Researcher: How does an antibody grip a surface where leucine and phenylalanine sit among charged side chains and exposed loop backbone? The target is a nucleotidyltransferase domain-containing protein from Coriobacteriia.

Target: MDTLNTKAIARAVAECAKPYPVREAYLFGSRARGDNDEASDIDLCIECNRGFTLFSLDSFARKLEAMLGRPVDIVCGEDSFYPRARERYLKDRLMVYTQS

Starting Fv: VH: QVQLVESGGGVVRPGRSLRLSCAASGFTFSDYGMNWVRQAPGKGLEWVAYINPNGSEKYYRDSVKGRFTISRDDSKNTLYLQMNSLRTEDTAVYYCARASETKLPFGFYAIYMDVWGLGTTVTVSS VL: DIVMTQSPLSLSVTPGEPASISCRSSQSLLHRNGYNYLDWYLQKPGHSPQLLIYLASNRASGVPDRFSGSGSGTEYTLKISRVEAEDVGVYYCMQLRQLPLTFGQGTKLEIK

Folding the sequences together gives this model.
């Protein structure tokens, strides 16, 4: 079975993010903490520029899922989290992409 | 005043091509995504295609994928729809529509079609 | 594809009276970000469509406050508190929750 690690996720995000106005992307949840299993979803929080839409979100997520073989959940912006969840997110997150 | 004006419609036989244009004025064209929406005679509205502000994302309804190409030229403030291999079911008035955006918290933008052109008629018949 | 079903398909209203148009979607239009991705458009006779309501309940610029939108999930309503003669035309709901964008079949509003 292929081992899906943070480096593999970062490479996939860098490739798939090119056509989208994604400024930054962060891995969070169990895969960022390292307490995931092989069946765990991939949780991303992205920061975006003008022109990022639900179409962008769905298309980007589908491309990532095809490349990585696991469901990808994407939320936009750290304000997607309630305050307690946001504290955990900021503590645990790993940057996997930043726009050059 | 914000304005969109379509052109390039006409009467053609099946299998032929047409290129529609949509001239934009009164706003910064490069800031906005754009849509094509069509309406067959006596029928409702049908979304055709979308292009994002910098042209890097293009989306189509399934029935036109591979036949139609949406594009934009920001230096001319113009949106295009290249329509190849036209079919009788493509007969419609074609509207261009500006995709306006509202910044949501987190930088996630909503899209709605706030400005529509006057339409250009495409008739595909043998 | 998300199917949008409008009712009624036709509606005849005495000027000054209220009108209500329903739109139902085959899947939820509510995103986890809390927004309902549903717009309302009006196409007056002989004209191109115009935006009335975006994100279920927000009036577009220049739209009179007698128009209001409500609903969540799979059920949405456009209300006109007092119908005026210039309100005649065909009303469309449209979902933008996912591609392809899809419209309802339209509701024709006429004056009695």
């Amino acid at each position: 079975m292929d081992t899906l690690n943070t480096k593999a996720i970062a490479r996939a995000v860098a490739e798939c993010a090119k056509p989208y106005p994604v400024r930054e992307a962060y891995l969070f949840g169990s895969r960022a903490r390292g307490d995931n299993d092989e069946a765990s979803d991939i949780d991303l929080c992205i920061e975006c520029n003008r022109g990022f839409t639900l179409f962008s979100l769905d298309s980007f997520a589908r491309k990532l899922e095809a490349m990585l073989g696991r469901p990808v959940d994407i939320v936009c912006g750290e304000d997607s989290f309630y305050p307690r969840a946001r504290e955990r997110y900021l503590k645990d997150r790993l940057m996997v992409y930043t726009q050059s | 005043q914000v304005q969109l004006v379509e052109s390039g419609g006409g009467v053609v036989r099946p299998g032929r091509s047409l290129r529609l244009s949509c001239a934009a004025s009164g706003f910064t064209f490069s800031d906005y995504g754009m849509n094509w929406v069509r309406q067959a005679p006596g029928k409702g509205l049908e979304w055709v295609a979308y292009i994002n502000p910098n042209g890097s994302e293009k989306y189509y309804r399934d029935s036109v994928k591979g036949r139609f190409t949406i594009s934009r030229d920001d230096s001319k403030n113009t949106l295009y729809l290249q329509m190849n291999s036209l079919r009788t079911e493509d007969t419609a008035v074609y509207y261009c529509a500006r995709a306006s955006e509202t910044k949501l918290p987190f930088g996630f933008y909503a899209i709605y079609m706030d400005v529509w052109g006057l339409g250009t008629t495409v008739t595909v018949s043998s | 594809d998300i199917v949008m079903t409008q009712s009624p398909l036709s509606l005849s209203v005495t000027p000054g009276e209220p009108a209500s148009i329903s739109c139902r979607s085959s899947q939820s239009l509510l995103h986890r970000n809390g927004y309902n991705y549903l717009d309302w458009y009006l196409q007056k006779p002989g004209h191109s469509p115009q935006l009335l309501i975006y994100l279920a309940s927000n009036r577009a610029s220049g739209v009179p406050d007698r128009f209001s939108g409500s609903g969540s999930g799979t059920e949405y309503t456009l209300k006109i508190s007092r119908v005026e003669a210039e309100d005649v035309g065909v009303y469309y709901c449209m979902q933008l929750r996912q591609l392809p964008l899809t419209f309802g079949q339209g509701t024709k509003l006429e004056i009695k």

Modeller: It has to cover nonpolar groups while leaving polar ones with partners. All structures and binding outcomes here are computed predictions, not measurements. Numbering is sequential along each chain; binder residues carry VH or VL, and the others are the target's.

Researcher: What does VH Phe108→His + VL Tyr37→Phe do?

Modeller: Predicted affinity is about unchanged. VH His108 keeps Leu54 and Leu57 but loses Phe52 and Cys76, while VL Phe37 still meets Leu54. A new hydrogen bond from VH Glu101 to the Gly51 backbone may compensate. The starting design remains the template, our best so far.

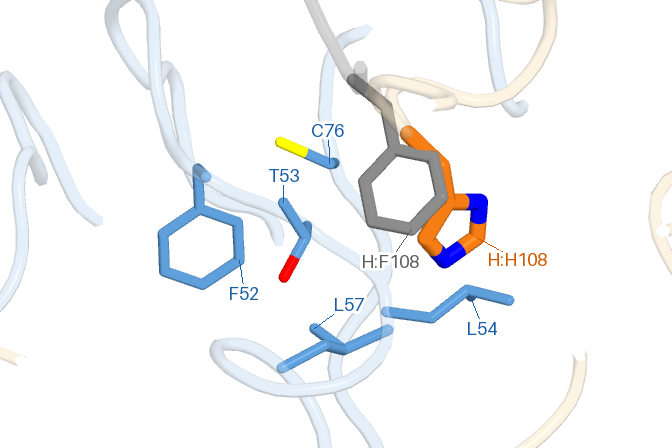
VH Phe108→His near Phe52, Leu54 and Leu57, with the old side chain gray, the new orange and target residues blue. These views use one predicted model apiece and draw its polar contacts as dashes; the text counts only contacts that most of the models share.

Researcher: And VL His31→Tyr?

Modeller: Predicted affinity rises, and this becomes the template. Both rings rest against Leu54, though the larger tyrosine may cover it better. VH Ile111 loses contact with Thr53.

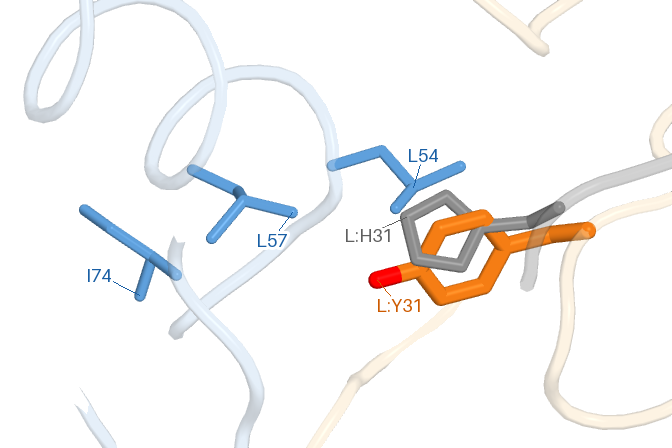
VL His31→Tyr beside Leu54, Leu57 and Ile74.

Researcher: What about VH Asp31→Tyr + VL Tyr31→Ile?

Modeller: Predicted affinity falls. VH Tyr31 makes a backbone hydrogen bond to Arg50, but VL Ile31 only grazes Leu54. VH Glu101 also loses its salt bridge to Arg50, and VH Phe108 leaves Phe52. Either substitution could be responsible.

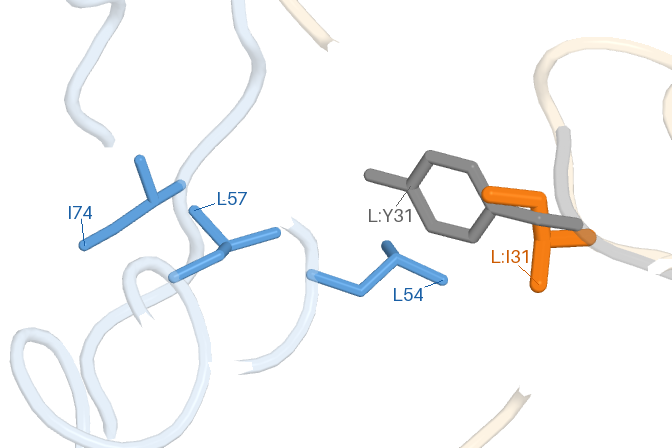
VL Tyr31→Ile beside Leu54, Leu57 and Ile74.

Researcher: How does VH Pro53→Glu + VH Phe106→Arg fare?

Modeller: It raises predicted affinity, so both join the template. VH Glu53 brushes Arg50 and Gly51, where proline had no stable contact. VH Arg106 lies against Asp79 and Ser80, as phenylalanine did. Each new charge sits near an opposite one, which may help, but their contributions cannot be separated.

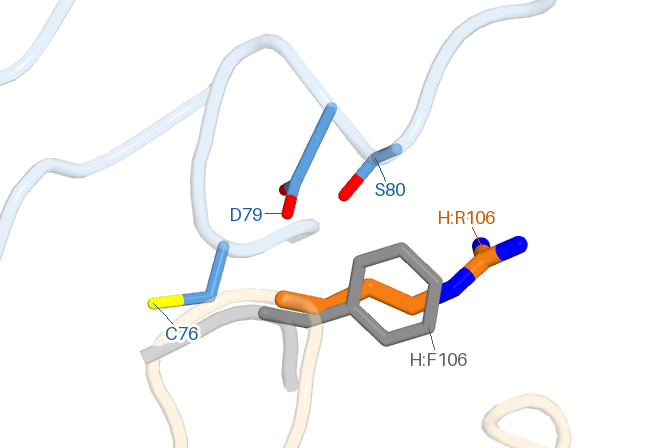
VH Phe106→Arg near Cys76, Asp79 and Ser80.

Researcher: What happens with VH Tyr59→Leu?

Modeller: Predicted affinity falls sharply. In CDR-H2, tyrosine spans Phe55 and Ser59, whereas leucine reaches only Phe55. An aromatic ring with a polar tip probably suits that mixed surface better.

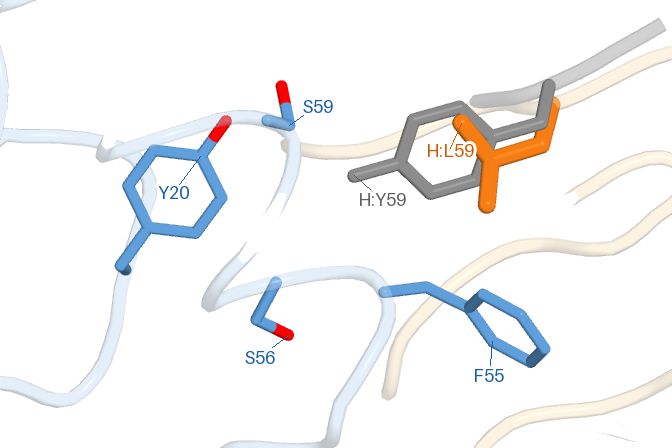
VH Tyr59→Leu near Phe55 and Ser59.

Researcher: And VH Glu57→Val + VL Tyr31→Leu?

Modeller: There is a large fall in predicted affinity. Valine cannot reproduce the glutamate's hydrogen bond to Ser56, and leucine removes the ring against Leu54. The complex has no reliable modelled arrangement, so these explanations are tentative.

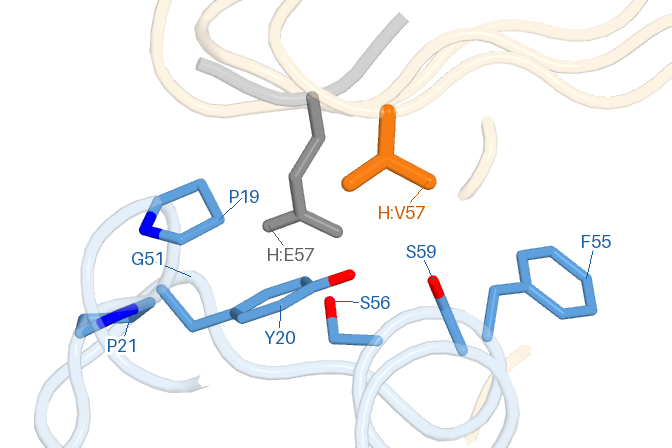
VH Glu57→Val with Tyr20 and Ser56.

Researcher: What does the reversal VL Tyr31→His give?

Modeller: Predicted affinity falls steeply. Histidine now only skims Leu54, Leu57 and Ile74, where tyrosine sat against Leu54. This single substitution supports a preference for tyrosine in this CDR-L1 position.

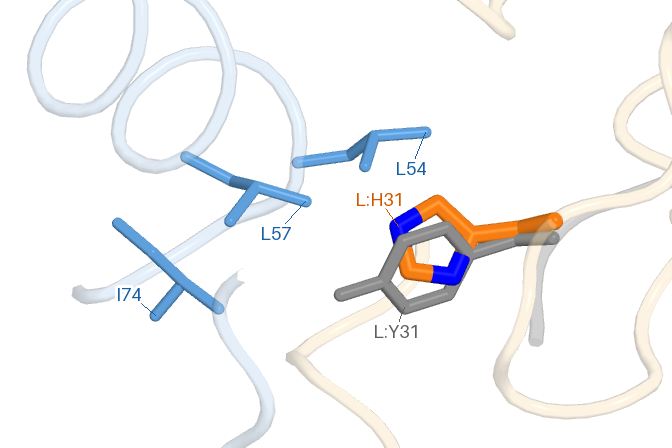
VL Tyr31→His near Leu54, Leu57 and Ile74, with the old binder overlaid on the new pose.

Researcher: How about VL Arg32→Trp + VL Tyr37→Phe?

Modeller: The pair lowers predicted affinity greatly. VL Trp32 trades a salt bridge with Asp73 for contact with Ser80, while VL Phe37 keeps Leu54. Since VL Phe37 was tolerated in an earlier pair, the lost salt bridge is the likelier cause.

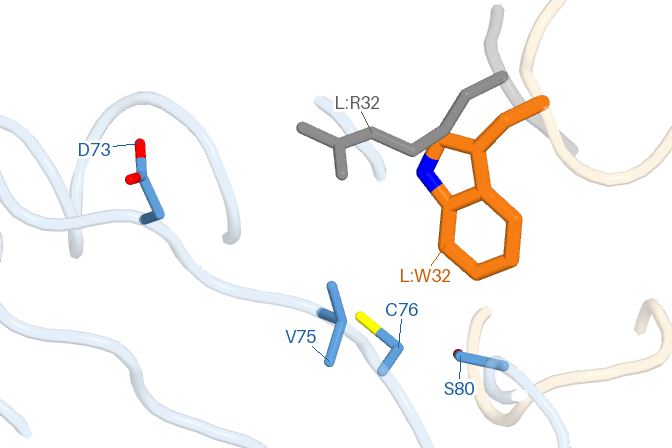
VL Arg32→Trp near Asp73, Val75 and Ser80.

Researcher: And VH Glu53→Leu + VH Phe108→Leu?

Modeller: Predicted affinity holds roughly steady, and the template stays. VH Leu53 remains at the fringe of Arg50 and Gly51. VH Leu108 retains Phe52, Leu54 and Cys76 and adds Thr53, suggesting that nonpolar bulk can stand in for the ring.

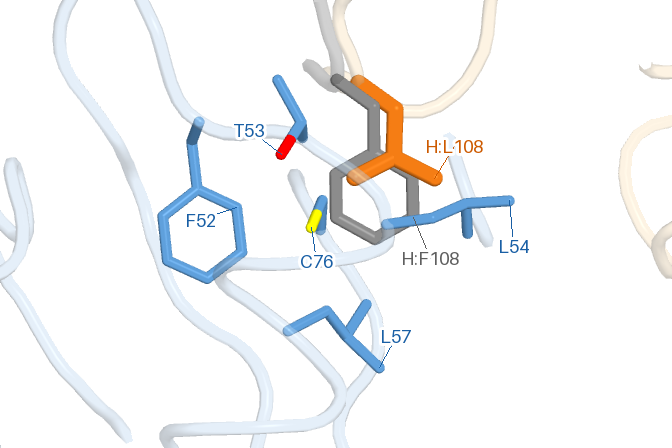
VH Phe108→Leu among Phe52, Thr53, Leu54 and Cys76.

Researcher: What comes of VH Thr102→Ile + VL Asn36→Ser?

Modeller: Predicted affinity rises, and the template takes both. Neither position contacts the target consistently, before or after. VH Phe108 gains Ile46 and loses Leu54, so the effect may be indirect, but the contacts do not establish a cause.

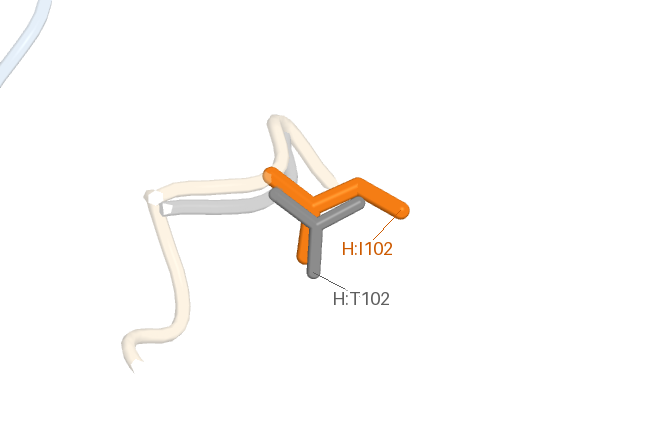
VH Thr102→Ile, with no target residue close enough to draw.

Researcher: What about VH Ser56→Gly + VH Phe108→Val?

Modeller: This trial brings a fall in predicted affinity. Glycine loses the hydrogen bond to the Pro19 backbone. The shorter valine gains Leu54 but no longer reaches Ile46, Cys48 or Leu57. Either loss may outweigh a new salt bridge between VH Glu53 and Arg50.

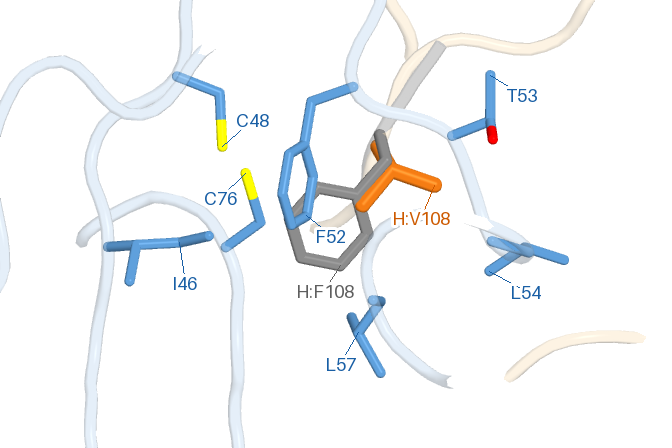
VH Phe108→Val with Ile46, Cys48, Phe52 and Leu57.

Researcher: And VH Phe108→Lys alone?

Modeller: Predicted affinity falls a long way. Phenylalanine nestles among Ile46, Cys48, Phe52, Thr53, Leu57 and Cys76; lysine keeps only Leu57. Neighbouring VH Tyr109 also loses Asn49, Arg50 and its backbone hydrogen bond with Phe52. A charge seems to suit this nonpolar pocket poorly, unsettling CDR-H3.

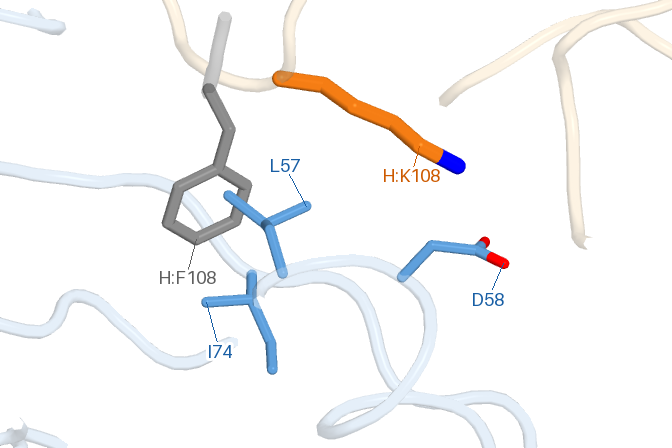
VH Phe108→Lys near Leu57, Asp58 and Ile74, with the old binder overlaid on the new pose.

Researcher: What does VH Ser56→Leu do?

Modeller: Predicted affinity hardly moves. Leucine gives up the hydrogen bond to Pro19 but still leans on that residue, so the bond appears dispensable if contact remains. The template keeps serine.

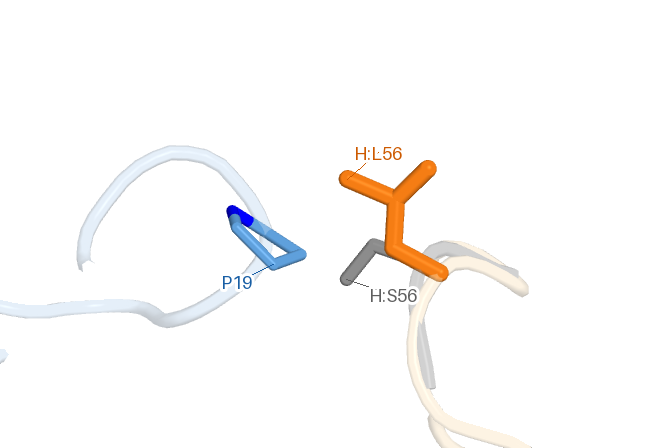
VH Ser56→Leu beside Pro19.

Researcher: And VH Ser56→Phe + VL Leu96→Glu?

Modeller: Together they lower predicted affinity. VH Phe56 touches Pro19 without the hydrogen bond, and VL Glu96 puts a charge at the edge of Phe55, where leucine was. Elsewhere, VH Tyr59 loses Ser59, VH Glu101 loses Gly51 and VH Phe108 swaps Ile46 for Leu54. Either bulk or charge could be the cause.

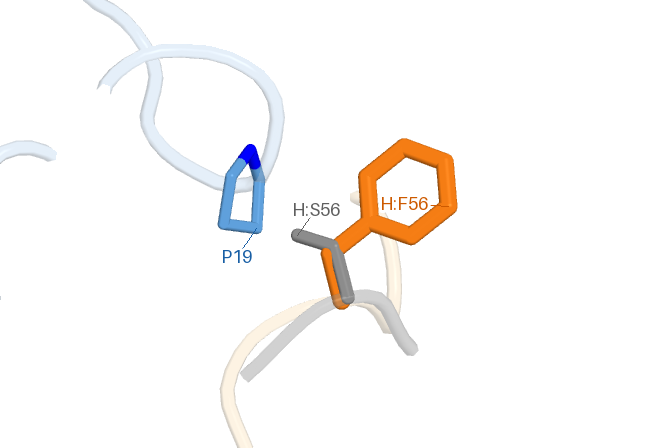
VH Ser56→Phe beside Pro19.

Researcher: How does VH Glu53→Leu + VH Glu57→Asn compare?

Modeller: Predicted affinity falls heavily. VH Leu53 settles against Arg50, and VH Phe108 again swaps Ile46 for Leu54. VH Asn57 keeps Tyr20 but hydrogen-bonds to the Pro19 backbone instead of target Ser56. VH Leu53 was tolerated in an earlier pair, which points tentatively to the loss of VH Glu57.

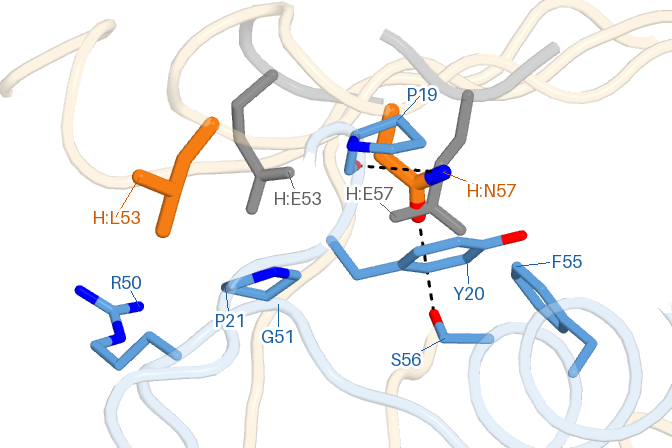
VH Glu53→Leu + VH Glu57→Asn near Pro19, Tyr20, Arg50 and Ser56.

Researcher: Which design is best overall?

Modeller: The one carrying VH Pro53→Glu + VH Thr102→Ile + VH Phe106→Arg + VL His31→Tyr + VL Asn36→Ser. Its predicted affinity is far above the starting design's, and its interface is modelled with confidence.

Final Fv: VH: QVQLVESGGGVVRPGRSLRLSCAASGFTFSDYGMNWVRQAPGKGLEWVAYINENGSEKYYRDSVKGRFTISRDDSKNTLYLQMNSLRTEDTAVYYCARASEIKLPRGFYAIYMDVWGLGTTVTVSS VL: DIVMTQSPLSLSVTPGEPASISCRSSQSLLYRNGYSYLDWYLQKPGHSPQLLIYLASNRASGVPDRFSGSGSGTEYTLKISRVEAEDVGVYYCMQLRQLPLTFGQGTKLEIK

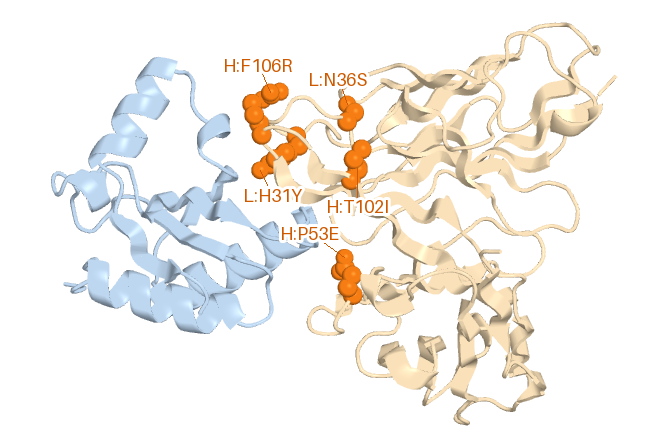
The final complex, with the target pale blue, the binder pale orange and substituted side chains as orange spheres.

Researcher: So what does this target want from a binder?

Modeller: The predictions favor a sizeable nonpolar side chain at VH 108, in the pocket around Phe52 and Cys76. They favor tyrosine at VL 31 over Leu54 and Leu57, and at VH 59 across Phe55 and Ser59. VH Ile111, VL Leu99 and VL Leu101 also cover Phe55.

Around this core, VH Tyr109 pairs with the Phe52 backbone and VH Glu101 with Arg50. VH Glu57 and VL Arg32 look worth keeping, as does VH Arg106 near Asp79, though that evidence comes from paired substitutions. VH 56 accepts serine or leucine. The predictions argue most clearly against lysine at VH 108 and against trading either tyrosine, VL 31 or VH 59, for the smaller side chains tried.